The target was PTS sugar transporter subunit IIB: MKILLVCAGGMSTSILMNKMKKYWASIEVPLDVEAVGLAEYNEHYQDFDVILIGPQVSYRQSMIEKETGKPCAAINSTDYALGNCDRIYEQVKTLYEEMENA

The starting binder was a nanobody, numbered sequentially here: EVQLVESGGGLVQPGRSLTLSCAASGFTFRVAYMGWYRQAPGKQRELVAAISRASTMYADSVKGRFTISRDNAKNSIYLQMNSLRPEDTALYYCAAFIFSKPKLYWGQGTQVTVSS

The two are predicted to dock like this:
Amino acid sequence: MKILLVCAGGMSTSILMNKMKKYWASIEVPLDVEAVGLAEYNEHYQDFDVILIGPQVSYRQSMIEKETGKPCAAINSTDYALGNCDRIYEQVKTLYEEMENA
Amino acid sequence: EVQLVESGGGLVQPGRSLTLSCAASGFTFRVAYMGWYRQAPGKQRELVAAISRASTMYADSVKGRFTISRDNAKNSIYLQMNSLRPEDTALYYCAAFIFSKPKLYWGQGTQVTVSS
């Protein structure tokens, strides 16, 4: 599964991505997660299944959805900061359920 | 119910090719995460290749030799295995991930044996 994380960057992003990889490994689904900024996502989204959006750039969600045509969800600041991967997993699950029903 | 039926395994000489097939039912195929896993005797089961809506993934040991593909009209995935090596000898499983139960569902497996 490939997830693109559009974010402002920083140490919290690297920690979150490692926690997400560990969480997906616990359910036997390999995760490839990459982080990019607002200047880069337009050139690096096509091979990704879903886009997750960091709280610092969540104001751009509608634009990112429109430009990429990808399923998108914004991670709230608490889940991002604490690395609440069970809640982030539920957001990804919701995106997949919406695609199944579309 | 989820059903996964593998076929196409067999005994082949090194350097030859095989194509594995997996027919799937009981879930929404077009957006599902699916993959091929393998287990050699005495080893842990490992990912070989995975496919989802927009992406593919490969184990490093098979990149450039194996190709995963899907046919949504036939609800099937395939594994084209080229340049087979003795190290590719394993039981090959088709798998599908179901988000609502969160777990992988497994087929019964098809044996691939690469030997002189």

Every structure and binding outcome described here came from computational prediction, and none was measured.

## Candidate 1: Tyr33

With tryptophan in place of Tyr33 in CDR1, the binder ranked higher and became the running best. Tyrosine had rested against target Val29, while tryptophan also reached Met1 and Pro30. Its broader ring probably covered this nonpolar patch more fully.

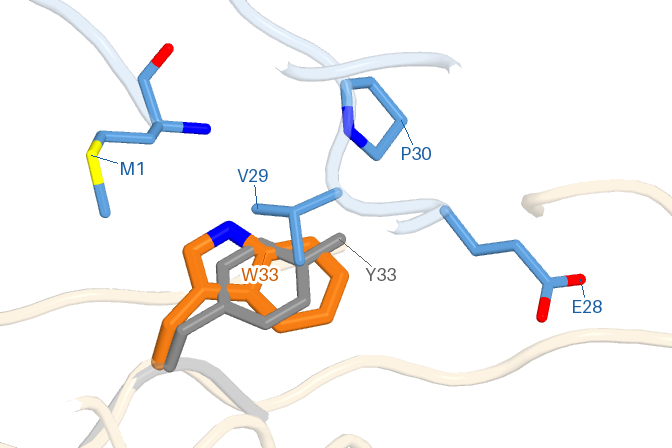
Tryptophan (orange) in place of Tyr33 (gray), with target Met1, Glu28, Val29 and Pro30 (blue). In every panel, a dashed line is a polar contact in that particular model; the text counts only contacts that most of the models share.

## Candidate 2: Pro102

Lysine in place of Pro102 in CDR3 sent computed binding sharply up, and the mutation was kept. Proline had only grazed target Tyr89. Lysine lay against target Tyr23, Ile27 and Tyr89 and hydrogen-bonded to Tyr23. Its long hydrocarbon stem and polar tip likely suited this mixed surface, and new hydrogen bonds appeared elsewhere too.

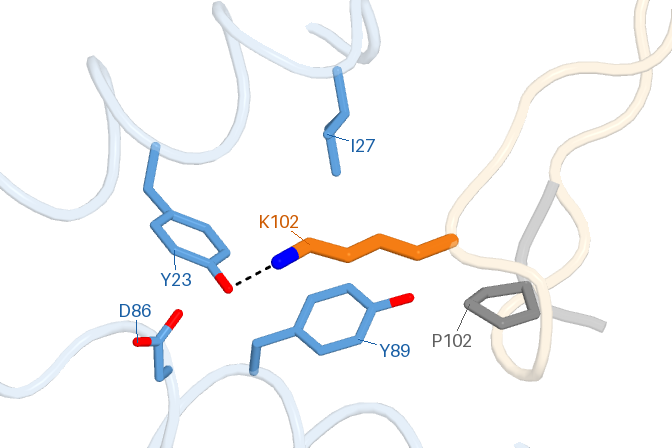
Lysine in place of Pro102, with target Tyr23, Ile27 and Tyr89.

## Candidate 3: Phe99

A candidate with histidine in place of Phe99 in CDR3 scored far below the running best. Phenylalanine had nestled among target Met1, Tyr89, Val92, Lys93 and Tyr96. Histidine may have been too polar for that site, but no reliable pose emerged to show it.

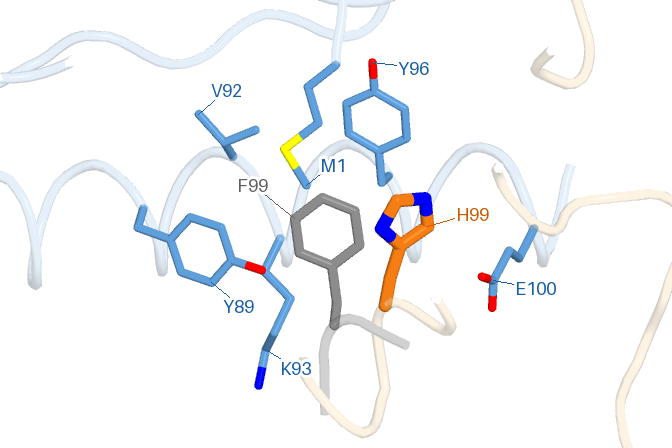
Histidine in place of Phe99, with target Met1, Tyr89, Val92 and Tyr96.

## Candidate 4: Arg30

Asparagine in place of Arg30 in CDR1 was predicted to be neutral and was not kept. Arginine had hydrogen-bonded to the target backbone at Met99, Glu100 and Ala102, whereas asparagine found no lasting contact. Those bonds at the end of the target chain apparently contributed little.

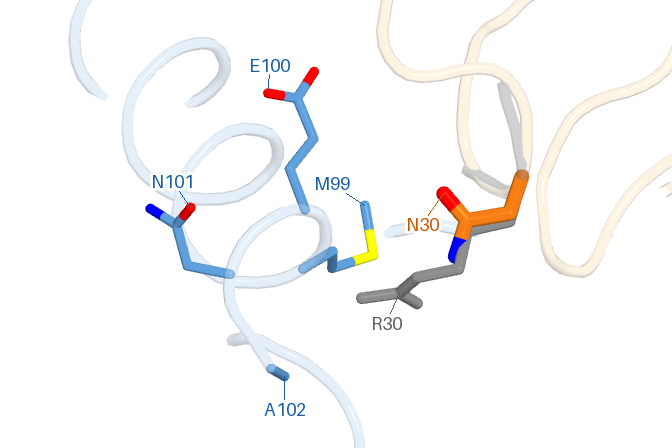
Asparagine in place of Arg30, with target Met99 through Ala102.

## Candidate 5: Ser52

Computed binding went down steeply with leucine in place of Ser52 in CDR2. Serine's hydrogen bond to target Tyr96 gave way to packing against Asp49 and Tyr96, and binder Ala54 and Ser55 lost their backbone hydrogen bonds to target Asp49. The extra bulk probably displaced the loop.

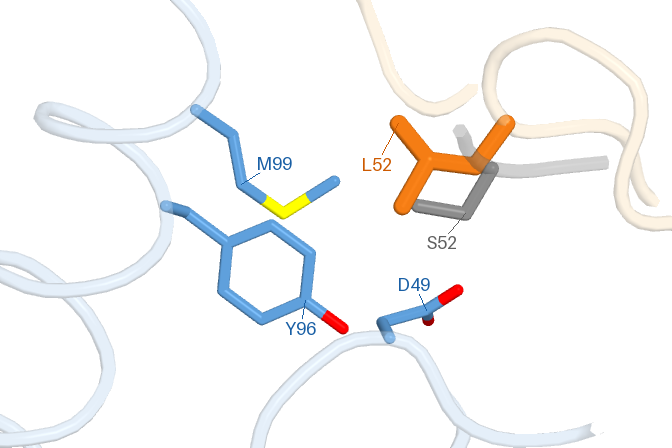
Leucine in place of Ser52, with target Asp49, Tyr96 and Met99.

## Candidate 6: Arg30

Lysine in place of Arg30 left the ranking essentially unchanged, so arginine stayed. Lysine touched target Glu100 and retained only the backbone hydrogen bond to Ala102, again suggesting a tolerant position.

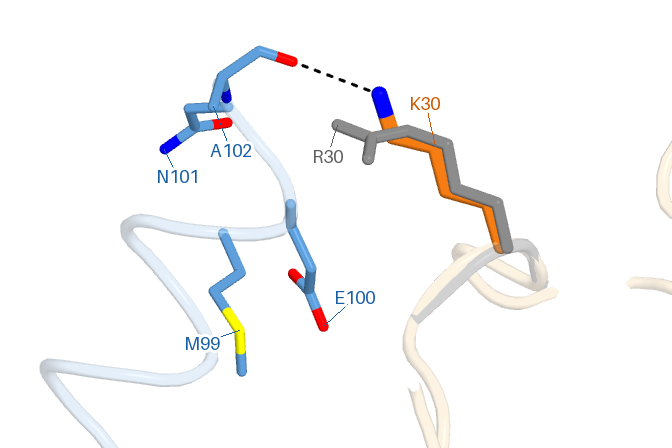
Lysine in place of Arg30, with target Met99 through Ala102.

## Candidate 7: Val31 and Lys102

Combining tyrosine in place of Val31 in CDR1 with glutamate in place of Lys102 ranked far lower. Tyrosine kept valine's contact with target Met99 but not Glu100, and binder Arg30 lost its hydrogen bonds. Glutamate held on to target Tyr89, gave up Tyr23 and Ile27, and sat near Glu90. Repulsion between like charges was plausible, though this candidate could not separate the mutations.

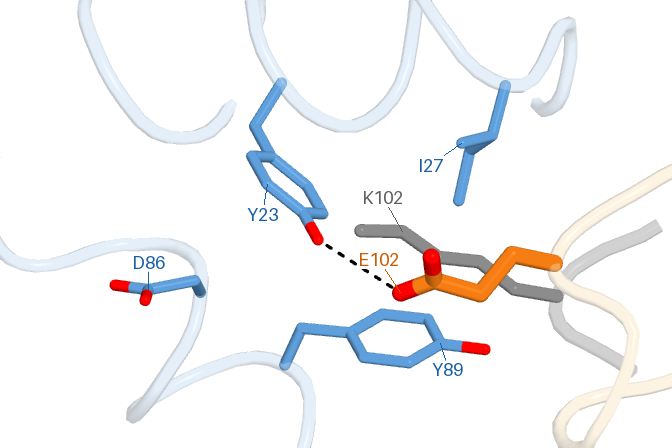
Glutamate in place of Lys102, with target Tyr23, Ile27 and Tyr89.

## Candidate 8: Phe99

Arginine in place of Phe99 was predicted to be strongly deleterious. As with histidine, the binder could not be placed with confidence. Burying a charge where phenylalanine had met target Met1, Val92 and Tyr96 was probably costly.

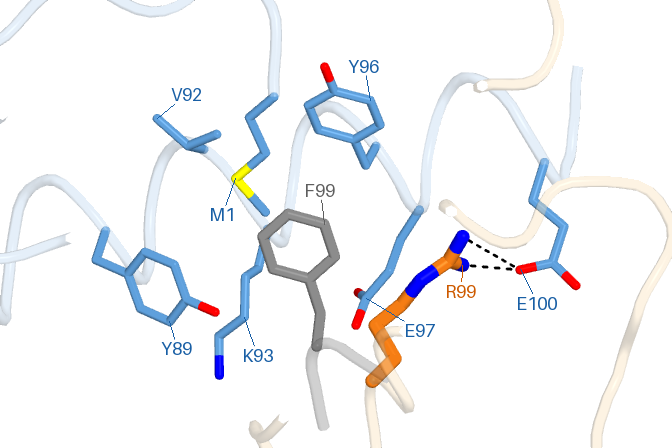
Arginine in place of Phe99, with target Met1, Tyr89, Val92 and Tyr96.

## Candidate 9: Ser100

With asparagine in place of Ser100 in CDR3, the candidate scored about level with the running best and was set aside. A faint contact with target Lys93 became a hydrogen bond. Such bonds often gain little because they replace bonds to water.

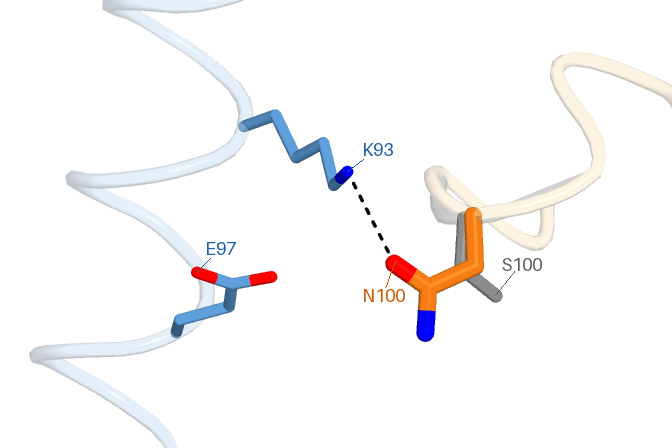
Asparagine in place of Ser100, with target Lys93 and Glu97.

## Candidate 10: Leu104

Phenylalanine in place of Leu104 in CDR3 ranked lower. Both side chains leaned on target Glu28 and Val29, so the local contacts did not explain the drop. Hydrogen bonds around CDR2 were rearranged, hinting that the larger ring shifted the binder.

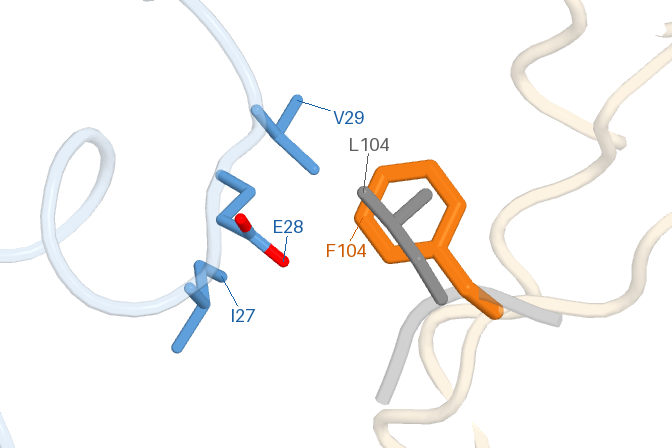
Phenylalanine in place of Leu104, with target Ile27, Glu28 and Val29.

## Candidate 11: Thr28

Computed binding held about steady with lysine in place of Thr28 in CDR1, and threonine remained. Lysine preserved the contact with target Glu100 and added a hydrogen bond to Asn101. Once more, bonding to the target's tail seemed to matter little.

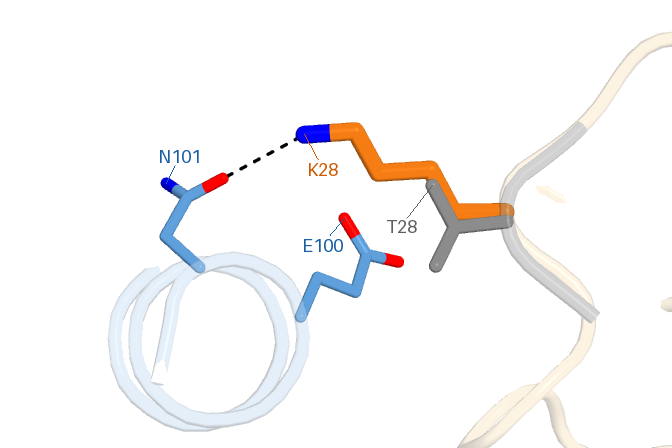
Lysine in place of Thr28, with target Glu100 and Asn101.

## Candidate 12: Ser55

Glutamate in place of Ser55 in CDR2 scored far below the running best. Serine had touched target Lys2 and hydrogen-bonded to Asp49 through both backbone and side chain. Glutamate had no stable partner, and binder Ser52 and Ala54 lost their hydrogen bonds too. Target Asp49 likely repelled the longer, negatively charged side chain.

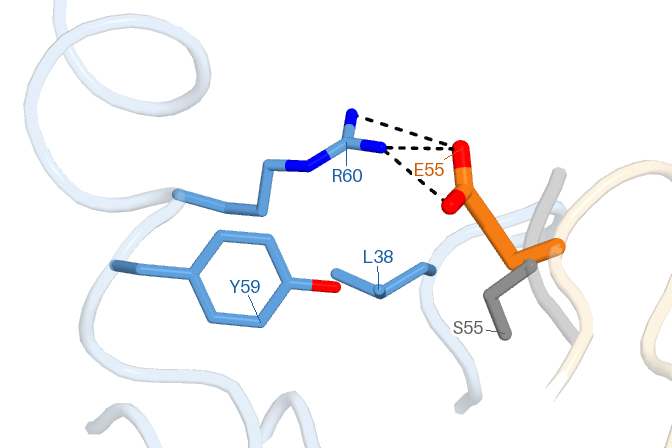
Glutamate in place of Ser55, with the old binder overlaid on the new pose beside target Leu38, Tyr59 and Arg60.

## Candidate 13: Phe99 and Ser100

Together, valine in place of Phe99 and arginine in place of Ser100 were predicted to be neutral, and neither was adopted. Valine still met target Tyr89, Val92 and Tyr96, but no longer Met1 or Lys93. Where serine had skimmed target Lys93, arginine contacted Glu97 and formed a salt bridge with Glu100. A smaller hydrophobic residue may have sufficed, or arginine may have offset a loss.

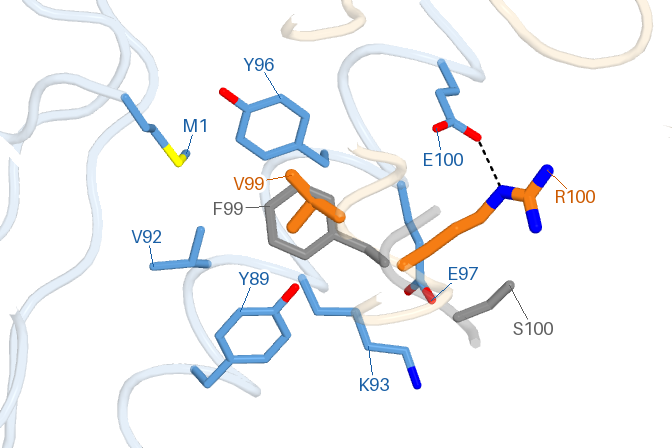
Valine in place of Phe99 and arginine in place of Ser100, with target Tyr89, Val92, Tyr96, Glu97 and Glu100.

## Candidate 14: Val31 and Lys102

With tyrosine in place of Val31 and methionine in place of Lys102, computed binding went down. Tyrosine again missed target Glu100. Methionine matched lysine's packing against target Tyr23, Ile27 and Tyr89 but lacked its hydrogen bond. Either mutation could have caused the drop. Since Candidate 7 shared Tyr31 and fell further, methionine appeared better tolerated than glutamate.

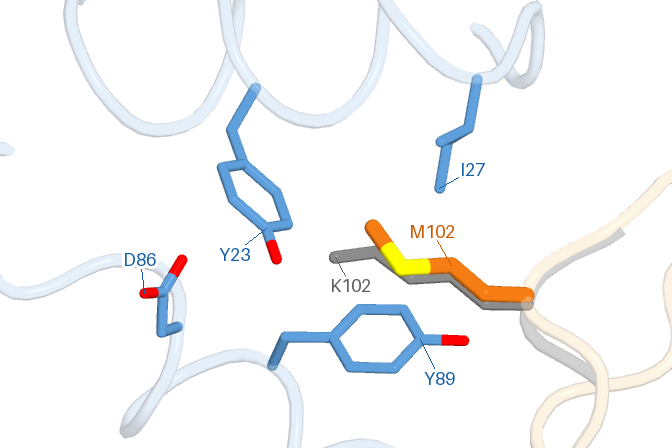
Methionine in place of Lys102, with target Tyr23, Ile27 and Tyr89.

## Candidate 15: Ala54 and Phe97

Arginine in place of Ala54 in CDR2, paired with serine in place of Phe97 in CDR3, ranked far lower and gave no dependable pose. Alanine's backbone had bonded to target Asp49, and phenylalanine had covered target Ile27, Val29 and Tyr89. Crowding in CDR2, lost hydrophobic packing or both could have been responsible.

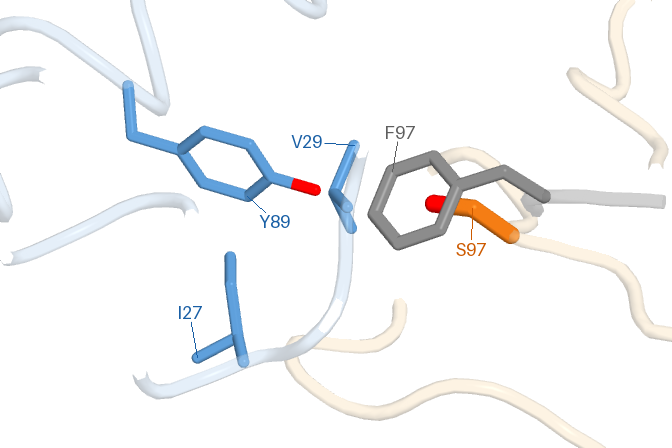
Serine in place of Phe97, with target Ile27, Val29 and Tyr89.

## Candidate 16: Ser52 and Arg53

Glycine in place of Ser52 plus leucine in place of Arg53 scored above the running best, and both CDR2 mutations were carried forward. Glycine gave up the hydrogen bond to target Tyr96. Arginine had only brushed target Asp49 and Met99, whereas leucine settled against both and Tyr96, adding a backbone hydrogen bond to Asp49. Glycine may have made room for that packing, but neither mutation was tested alone.

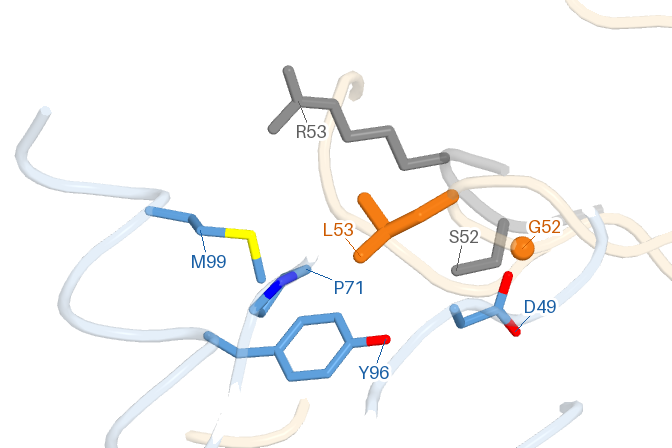
Glycine in place of Ser52 and leucine in place of Arg53, with target Asp49, Tyr96 and Met99.

## Candidate 17: Phe97

Tyrosine in place of Phe97 ranked about the same and was not retained. The ring still covered target Ile27, Val29 and Tyr89 and gained a hydrogen bond to Tyr89. Elsewhere, binder Phe99 lost its backbone hydrogen bond, and Lys102 traded target Tyr23 for a salt bridge with Glu90. Gains and losses may have cancelled.

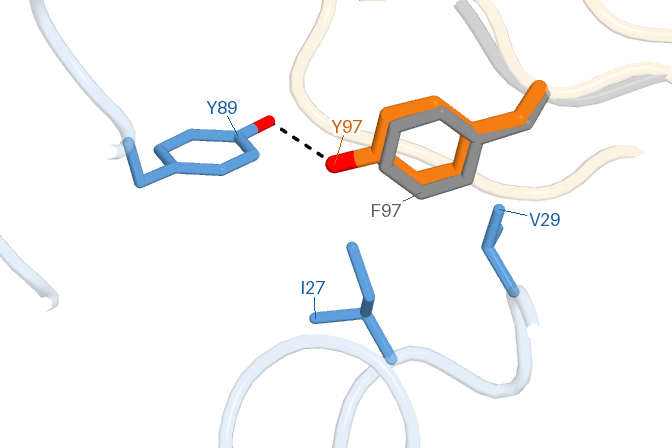
Tyrosine in place of Phe97, with target Ile27, Val29 and Tyr89.

## The overall best

Candidate 16, carrying Trp33, Gly52, Leu53 and Lys102, ranked far higher than the starting binder and had a confidently predicted interface.

Its sequence was: EVQLVESGGGLVQPGRSLTLSCAASGFTFRVAWMGWYRQAPGKQRELVAAIGLASTMYADSVKGRFTISRDNAKNSIYLQMNSLRPEDTALYYCAAFIFSKKKLYWGQGTQVTVSS

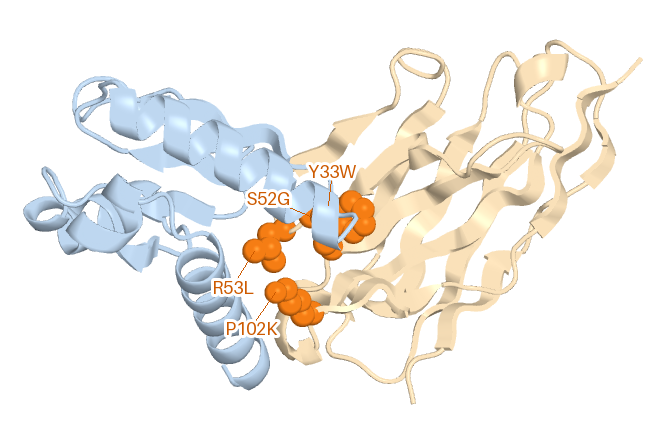
The final complex, with the target pale blue, the binder pale orange and the mutated side chains as orange spheres.

## What this target wants

The predictions favored hydrophobic coverage: tryptophan at binder position 33 over target Met1, Val29 and Pro30, an aromatic ring at 97 against target Ile27, Val29 and Tyr89, and a nonpolar residue at 99 beside target Val92 and Tyr96. At binder position 102 they preferred lysine, which could both pack and hydrogen-bond. In CDR2 they favored small residues at 52, 54 and 55 around Leu53, with the loop's backbone bonded to target Asp49.

They disfavored histidine or arginine at binder position 99, added bulk at 52 or 104, and glutamate near target acids at 55 and probably 102. Changing the hydrogen bonds at binder positions 28, 30 and 100 made little difference to computed binding.